# A nanobody interface on a bacterial cytoplasmic protein

The target, a bacterial cytoplasmic protein or possibly one domain of it, offers a chemically mixed site. Phenylalanine and isoleucine side chains lie among arginines, acidic residues and accessible backbone groups. A binder has to cover the nonpolar surface while leaving the neighboring polar groups either a partner or access to water.

Target sequence: MVIGVLELDIRLFSPNSLKDKRSIIKRLISRVRNTFNVSVSEIGYQDLWQRALVGVALITTERSFAQRVLSKIMRFVEKERDISLIDSKMEVL

Starting nanobody (VHH): QLQLVESGGGLVQAGGSMRLSCAASRNIINGLYGWHRQAPGKQRELVAKIHRTTPVEADSVKGRFTISRDNTKNTVYLQMNSLKVEDTAVYYCAALTKKEDKFYWGQGTQVTVSS

This is the structural model for those sequences.
Amino acid sequence: MVIGVLELDIRLFSPNSLKDKRSIIKRLISRVRNTFNVSVSEIGYQDLWQRALVGVALITTERSFAQRVLSKIMRFVEKERDISLIDSKMEVL
Amino acid sequence: QLQLVESGGGLVQAGGSMRLSCAASRNIINGLYGWHRQAPGKQRELVAKIHRTTPVEADSVKGRFTISRDNTKNTVYLQMNSLKVEDTAVYYCAALTKKEDKFYWGQGTQVTVSS
């Protein structure tokens, strides 16, 4: 059993409120979940309106498959307009 | 401290082109740069951003505006083509490093598109 983990450190330029930030992050999470077969949640900085930590997890049988999927998710998030990926941490267990 | 200075704004006729520049006071190799605009009576909106070499433009300007950077000059550019009257706004440069929790903002430059 192989577990892939990805942590995404995200910045938002100018949400006008914490409500706006949460709406943007919920939409990102929904798009990641719908595009990839992964578990995804906001896991940090929930009370900051310009920052979010988003966690991704998947279970598979091959390390190379986990690395490919997590890399695709990073590229997907890098192209999002409403958020900016400033740092990431990938781990395969 | 990071300081950002915008330049290149002014008056332009619809259909014209204009290039904005944002000079940063120090090198931000892995930093995030963005251009925002605020039209009268509207909220400030993202126009384009770039992190490392990956540019992203907002849907409202995609195909007309291009963000780029020159790391040797610590400068970020916004090339604006096929300008429309609705592009009239104050344009702000913003930047962030990995260590920062908040953005640095320039003072803004006015862009006015006349019909």

The structures and binding outcomes described here all come from computation, not measurement. Numbering is sequential along each chain and follows no antibody scheme. Each mutant is made from, and compared with, the baseline, meaning the best design up to that point.

In the starting model, binder Leu32, His36, Leu46, Lys49 and Phe103 gather around target Phe13. Binder Lys49 also hydrogen-bonds to target Ser84 and to the backbone of target Glu80 and Ile83. Salt bridges join binder Asp59, Lys98 and Asp101 to target Arg81, Asp87 and Arg51, respectively.

## The target's Arg81 loop and Ile86 strand

Per the model, p.Ala58His in CDR2 probably leaves recognition of the target intact. Alanine only grazes target Arg81, whereas the larger histidine rests against it. The added contact brings no clear benefit, and the baseline keeps Ala58.

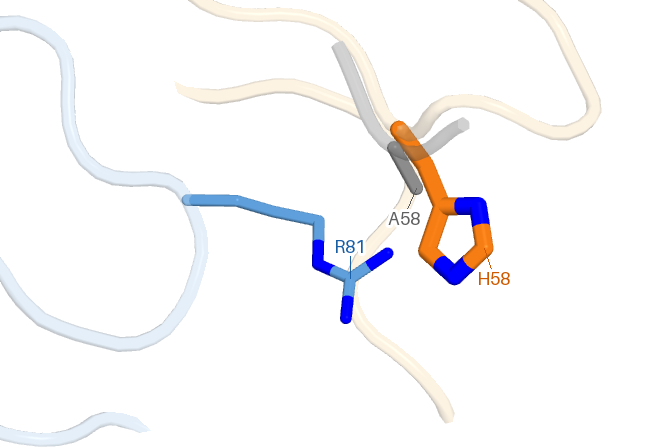
The p.Ala58His site with target Arg81, showing the old side chain in gray, the new one in orange and the target in blue. Each close-up shows one of several predicted models, with close polar atoms joined by dashes; the description keeps to bonds found in a majority of the models.

Our calculations indicate that p.Leu96Phe in CDR3 favors complex formation, and it enters the baseline. Leucine contacts target Arg11, while phenylalanine reaches both Arg11 and Ile86, so the broad ring may fill the space between these strand residues more fully. The surroundings also adjust. Binder Asp101 gains a salt bridge to target Arg11, which loses its hydrogen bonds to the backbone of binder Lys98 and Glu100. In the framework, Trp105 meets target Ser14, and Leu46 shifts from target Phe13 to Arg81.

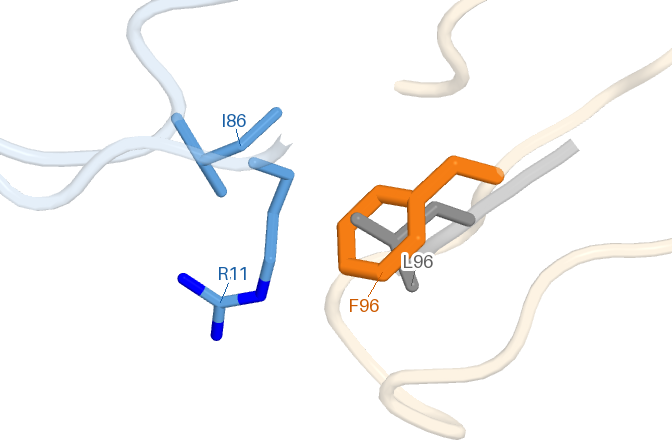
The p.Leu96Phe site with target Arg11 and Ile86.

Following p.Val56Tyr + p.Lys98Arg, the binder is predicted to bind far less tightly. In the baseline, Val56 in CDR2 lies against target Lys79 and Arg81, and Lys98 in CDR3 lies along target Ile86 and pairs with Asp87. The mutant cannot be placed reliably on the target, so its contacts are unknown. Either larger side chain could be responsible, and neither is kept.

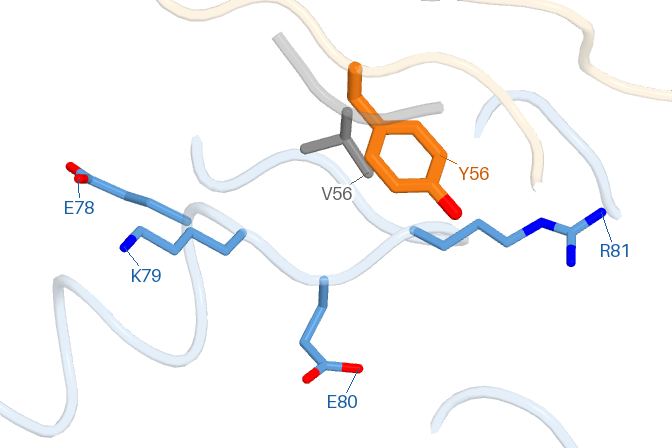
The p.Val56Tyr site with target Glu78, Lys79, Glu80 and Arg81.

The p.His51Leu + p.Glu100Asp form is computed to perform better than the baseline, and both mutations are carried forward. His51 in CDR2 hydrogen-bonds to the backbone of target Leu85 and leans on Ile86, whereas leucine only brushes them. CDR3 position 100 has no lasting contact with either side chain. Binder Leu46 regains target Phe13, but the contacts do not readily explain the improvement.

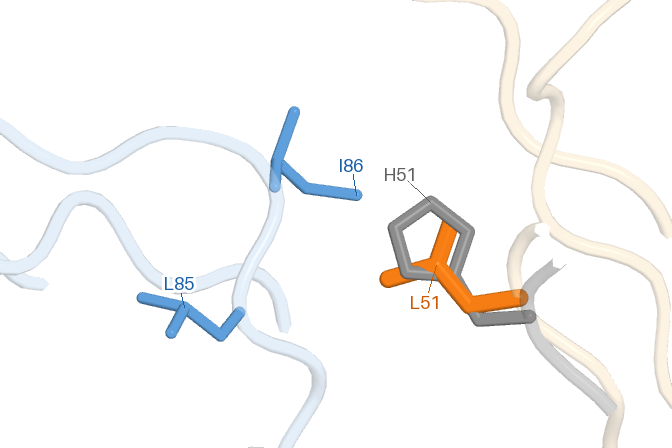
The p.His51Leu site with target Leu85 and Ile86.

Per the model, p.Leu51Tyr + p.Pro55Ile probably enhances recognition greatly, and this CDR2 mutant becomes the baseline. Tyrosine replaces leucine's glancing contact with packing against target Ile86 and a hydrogen bond to its backbone. Binder Arg52 gains a salt bridge to target Asp87, binder Lys98 packs against that same aspartate, and binder Thr54 meets target Glu78, while binder Leu46 leaves target Phe13. Position 55 has no persistent contact before or after, but removing proline may let the loop settle differently. The credit cannot be divided between the mutations.

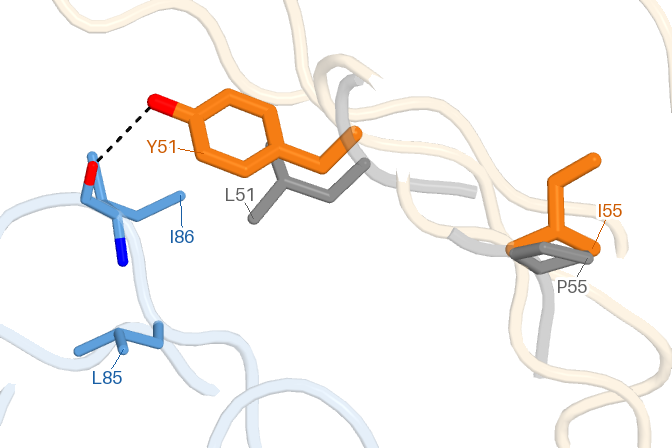
The p.Leu51Tyr + p.Pro55Ile sites with target Leu85 and Ile86.

## CDR3 and CDR2 across the Phe13 and Asp87 face

The calculations indicate that p.Ala94Ser + p.Lys98Asp in CDR3 strongly disfavors complex formation, so the pair is dropped. Serine keeps alanine's contact with target Phe13. Aspartate loses lysine's salt bridge to target Asp87 and scarcely reaches Ile86. The bridges from binder Arg52 to target Asp87 and from binder Asp59 to target Arg81 also disappear. Charge reversal near an acidic residue is a plausible cause, although a hydroxyl beside the Phe13 ring may also be costly.

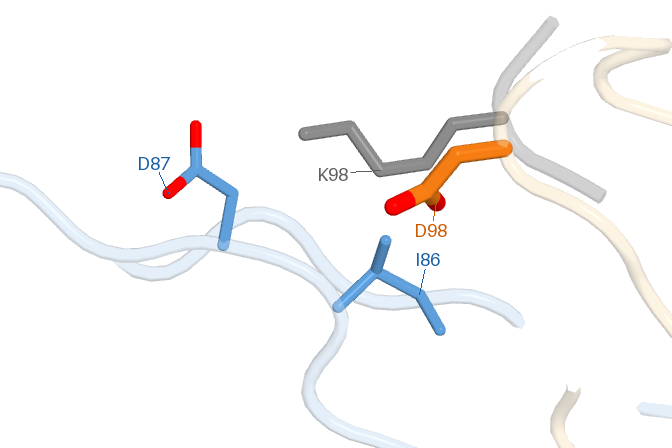
The p.Lys98Asp site with target Ile86 and Asp87.

Following p.Thr97Ser, the binder is expected to bind about as tightly as the baseline, which stays unchanged. Neither side chain at this CDR3 position engages the target consistently, which would explain why removing a methyl group matters little.

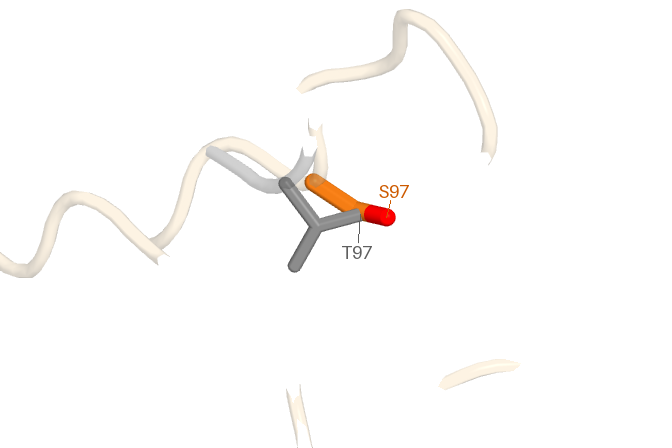
The p.Thr97Ser site, with no target residue near enough to draw.

The p.Glu57Tyr form is predicted to perform on a par with the baseline and is not adopted. Glutamate and tyrosine both merely skim target Arg81, so this CDR2 side chain seems too peripheral for its charge or size to count for much.

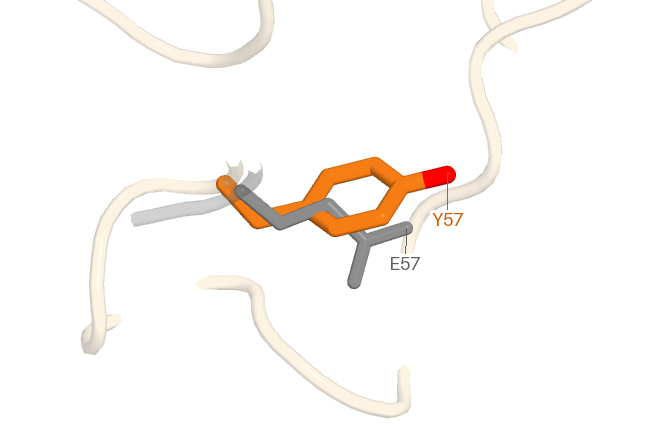
The p.Glu57Tyr site, with no target residue within drawing range.

Per the model, p.Ile55Glu + p.Glu57Tyr + p.Ala94Tyr + p.Phe103Tyr probably impairs recognition severely, and the baseline stands. No dependable bound arrangement emerges. In the baseline, Ile55 and Glu57 have little or no contact, but Ala94 touches target Phe13, and Phe103 nestles among target Arg11, Leu12, Phe13 and Gln50. Crowding at these CDR3 positions is a reasonable guess, though no single mutation can be blamed.

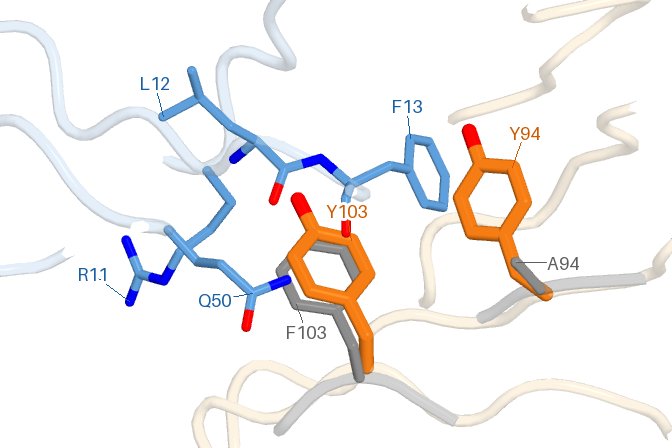
The p.Ala94Tyr + p.Phe103Tyr sites, with the mutant laid onto the baseline's pose, beside target Arg11, Leu12, Phe13 and Gln50.

Our calculations indicate that p.Tyr51Phe + p.Arg52Lys is neutral toward complex formation, so neither mutation is kept. Phenylalanine still covers target Ile86 but lacks tyrosine's hydrogen bond to the backbone, and lysine does not maintain arginine's salt bridge to target Asp87. These polar contacts appear dispensable, perhaps because water serves the same groups about as well.

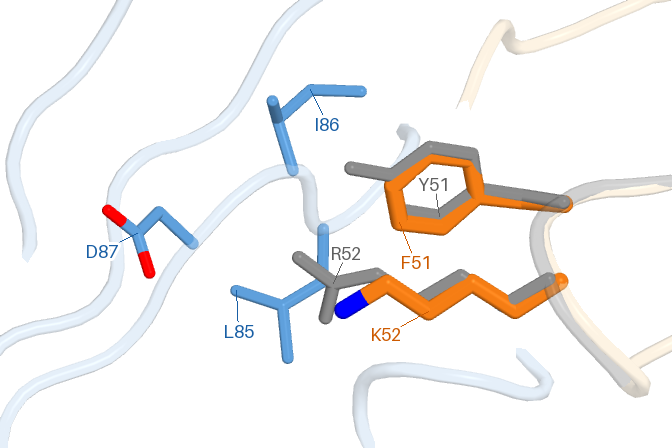
The p.Tyr51Phe + p.Arg52Lys sites with target Leu85, Ile86 and Asp87.

Following p.Tyr33Ile + p.Tyr51Trp + p.Ile55Arg + p.Phe96Val, the binder is predicted to bind less tightly, and the mutant is set aside. In CDR1, Ile33 loses tyrosine's faint contact with target Phe13. Binder Trp51 spreads over target Glu78, Leu85 and Ile86 without the backbone hydrogen bond, and binder Arg55 just reaches target Lys79. Binder Val96 keeps target Arg11 but loses Ile86.

Elsewhere, binder Leu32 separates from target Phe13 and Ile86, and binder Arg52 from target Asp87. Binder Leu46 returns to target Phe13, and hydrogen bonds form from binder Thr54 to target Glu78 and from the binder's Lys98 backbone to target Arg11. Poorer coverage of Ile86 may outweigh these gains, but the mutations are not separated.

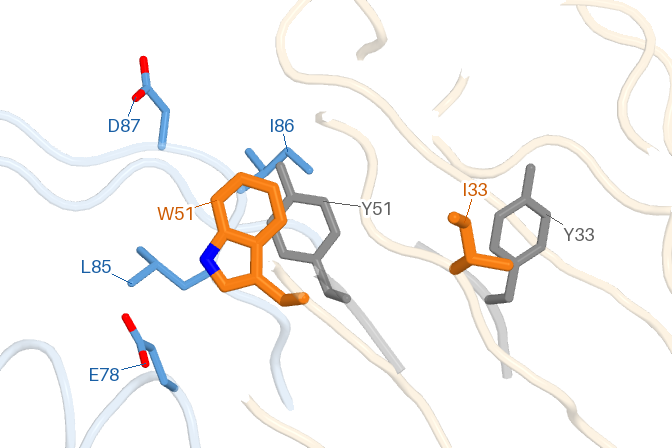
The p.Tyr33Ile + p.Tyr51Trp sites with target Glu78, Leu85, Ile86 and Asp87.

## CDR2 along target Glu78 to Ser84

The p.Lys49Arg + p.Ile55Leu form is computed to perform far worse than the baseline and is discarded. Binder Lys49 lies against target Phe13 and Arg81 while hydrogen-bonding to Ser84 and the backbone of Glu80 and Ile83. Arginine keeps those bonds and adds one to the target's Arg81 backbone, but its packing moves to Ser84. Binder Leu55 lightly touches target Lys79, and binder Leu32 loses target Ile86. The wider guanidinium group may fit this loop less well than lysine's compact tip, although a role for position 55 cannot be excluded.

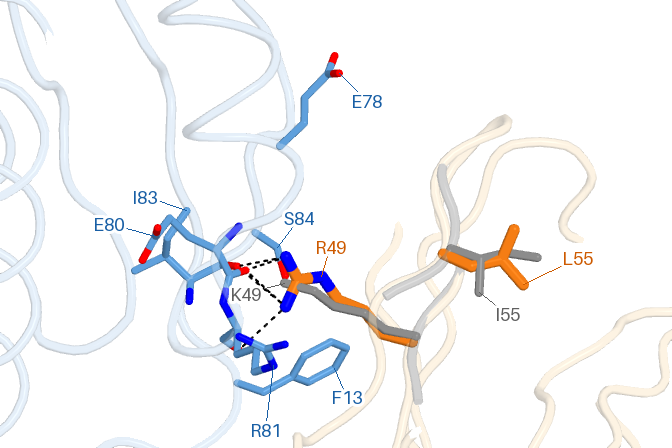
The p.Lys49Arg + p.Ile55Leu sites with target Phe13, Glu78, Glu80, Arg81, Ile83 and Ser84.

Per the model, p.Thr54Asp probably impairs recognition, so threonine stays. Both side chains sit against Glu78 in the target's helix, but aspartate brings a negative charge close to that carboxylate. Repulsion is the likely explanation.

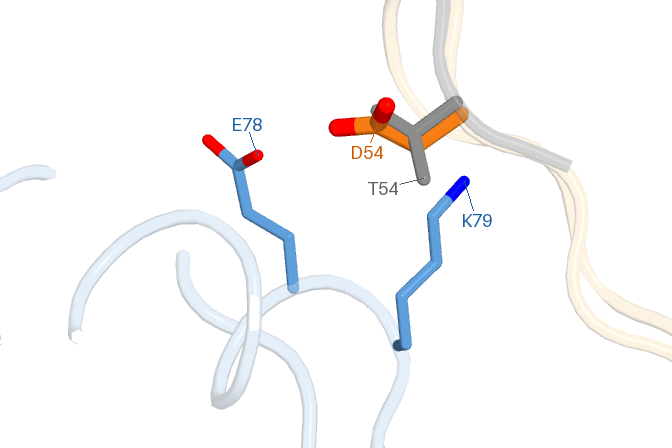
The p.Thr54Asp site with target Glu78 and Lys79.

## CDR3 around target Arg11 and Phe13

The calculations indicate that p.Ala94Arg strongly disfavors complex formation, and alanine is retained. Arginine still contacts target Phe13, but binder Leu32 comes away from target Phe13 and Ile86, and binder Arg52 loses its bridge to target Asp87. A new hydrogen bond from binder Thr54 to target Glu78 does not compensate. A long, charged side chain probably disrupts the nonpolar cluster, a reading compatible with the earlier mutants that put polar serine or bulky tyrosine here.

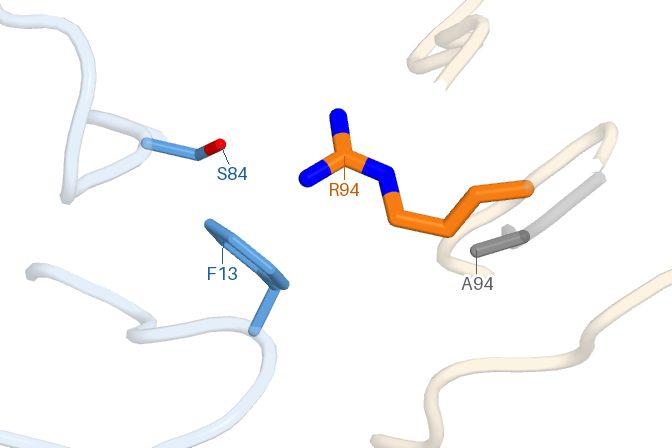
The p.Ala94Arg site with target Phe13 and Ser84.

Following p.Phe103Met, the binder is expected to bind less tightly, so phenylalanine remains. The ring touches target Arg11, Leu12, Phe13 and Gln50, whereas methionine holds only Phe13. Hydrophobicity alone seems insufficient, and the breadth of the ring probably matters.

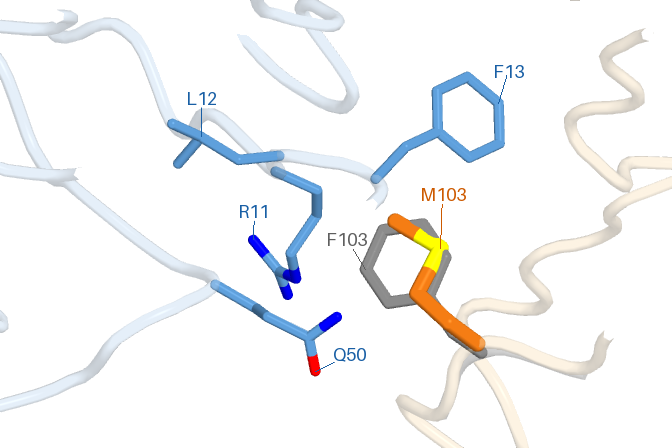
The p.Phe103Met site with target Arg11, Leu12, Phe13 and Gln50.

The p.Ala58Asp + p.Phe96Tyr form is modelled as performing on a par with the baseline and is not carried forward. Unlike alanine, binder Asp58 packs against target Arg81 and forms a salt bridge with it, but binder Asp59 loses its own bridge, so one partner apparently replaces another. Binder Tyr96 preserves the ring's contacts with target Arg11 and Ile86 and adds a hydrogen bond to Arg11, with no evident net gain.

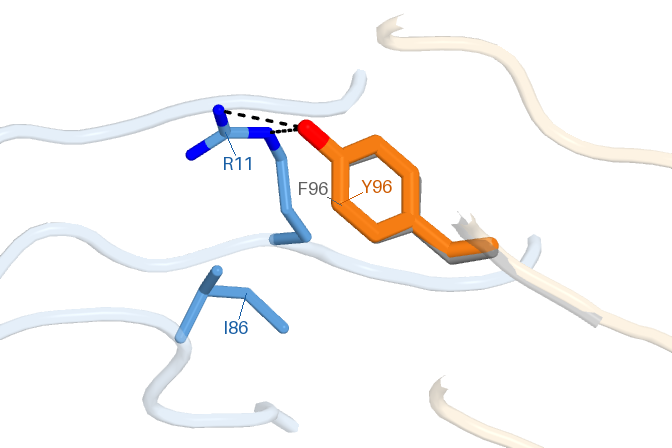
The p.Phe96Tyr site with target Arg11 and Ile86.

## The CDR2 contact face and surrounding loop positions

Per the model, p.Ile29Gly + p.Tyr51Leu + p.Thr53Ser + p.Thr97Ser probably enhances recognition, and the whole set enters the baseline. Binder Leu51 keeps the packing against target Ile86 without tyrosine's hydrogen bond. Binder Arg52 trades its bridge to target Asp87 for a hydrogen bond to the backbone of target Leu85, and binder Lys98 stops packing against Asp87 while still pairing with its charge. Positions 29, 53 and 97 have no stable contact before or after. A change in loop shape is possible, but the contacts do not single out a cause.

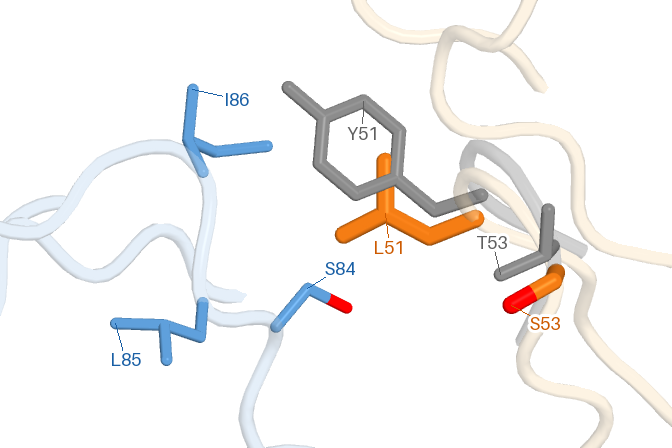
The p.Tyr51Leu + p.Thr53Ser sites with target Ser84, Leu85 and Ile86.

Our calculations indicate that p.Val56Asp strongly disfavors complex formation, so valine stays. Aspartate makes a salt bridge with target Arg81 but gives up valine's contact with target Lys79. Binder Thr54 leaves target Glu78, and binder Leu46 moves from target Arg81 to Phe13. New contacts link binder Leu51 to target Ser84 and the binder's Glu57 backbone to target Arg81. Valine probably suits the hydrocarbon stems of the target's lysine and arginine, where a carboxylate would pay heavily for shedding water.

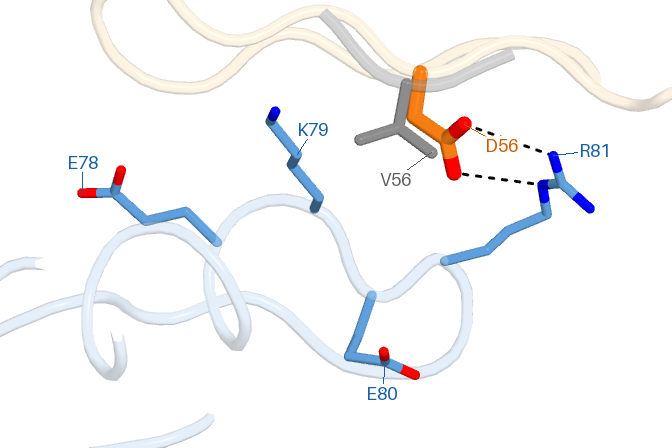
The p.Val56Asp site with target Glu78, Lys79, Glu80 and Arg81.

Following p.Ile28Leu + p.Lys99Arg, the binder is predicted to bind about as tightly as the baseline, which is retained. These conservative mutations in CDR1 and CDR3 fall at positions with no sustained target contact in either form. Binder Leu51 loses its packing against target Ile86 at no apparent cost.

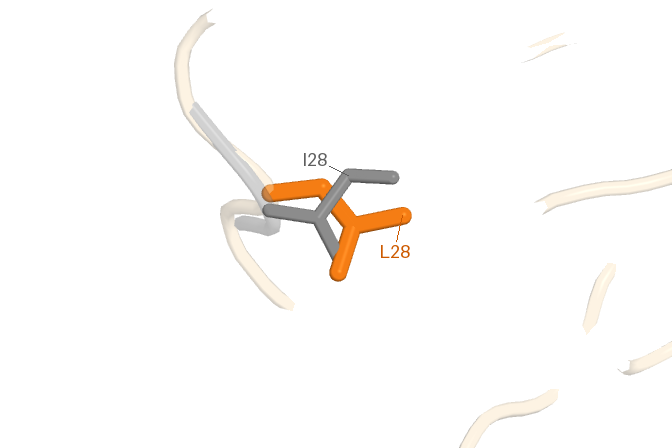
The p.Ile28Leu site, with no target residue close enough to show.

## The whole interface

The best design overall carries p.Ile29Gly + p.His51Leu + p.Thr53Ser + p.Pro55Ile + p.Leu96Phe + p.Thr97Ser + p.Glu100Asp. It is predicted to perform far better than the starting nanobody, and its interface is modelled with confidence.

Its sequence is: QLQLVESGGGLVQAGGSMRLSCAASRNIGNGLYGWHRQAPGKQRELVAKILRSTIVEADSVKGRFTISRDNTKNTVYLQMNSLKVEDTAVYYCAAFSKKDDKFYWGQGTQVTVSS

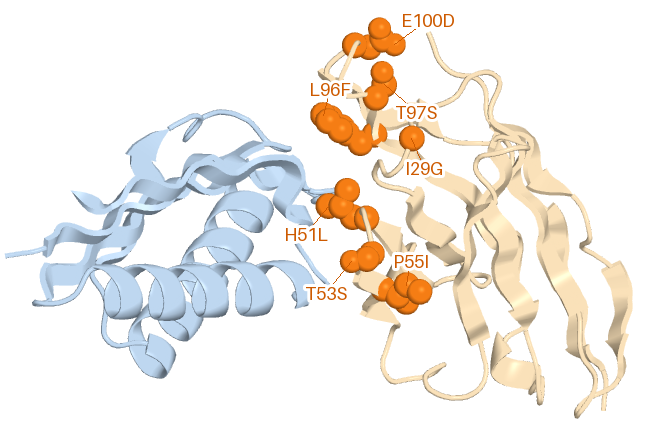
The whole final complex, with the target in pale blue, the binder in pale orange and the side chains that differ from the start as orange spheres.

The predictions favor a binder that closely covers target Phe13 and Ile86. Binder Leu32 spans both, while His36, Ala94, Phe103 and Trp105 surround the target's phenylalanine ring. The clearest preferences are for a small nonpolar residue at 94, phenylalanine at 103, and an aromatic ring at 96 that reaches from target Arg11 to Ile86. In CDR2, they favor valine at 56 against target Lys79 and Arg81, and uncharged threonine at 54 beside target Glu78. Position 51 is more permissive, with leucine, phenylalanine and tyrosine all workable.

Among polar contacts, the predictions favor keeping binder Lys49 against the target's Glu80 to Ser84 segment and binder Lys98 beside target Asp87, although both are varied only alongside other mutations. In the best design, binder Asp101 also pairs with target Arg11 and Arg51, and binder Arg52 engages target Glu78 and the backbone of Leu85 and Ile86.

They argue against acidic residues at binder positions 54, 56 and probably 98, against a bulky charged residue at 94, and against assuming that arginine can replace an interface lysine. On this target, an added salt bridge or hydrogen bond is not expected to make up for lost packing.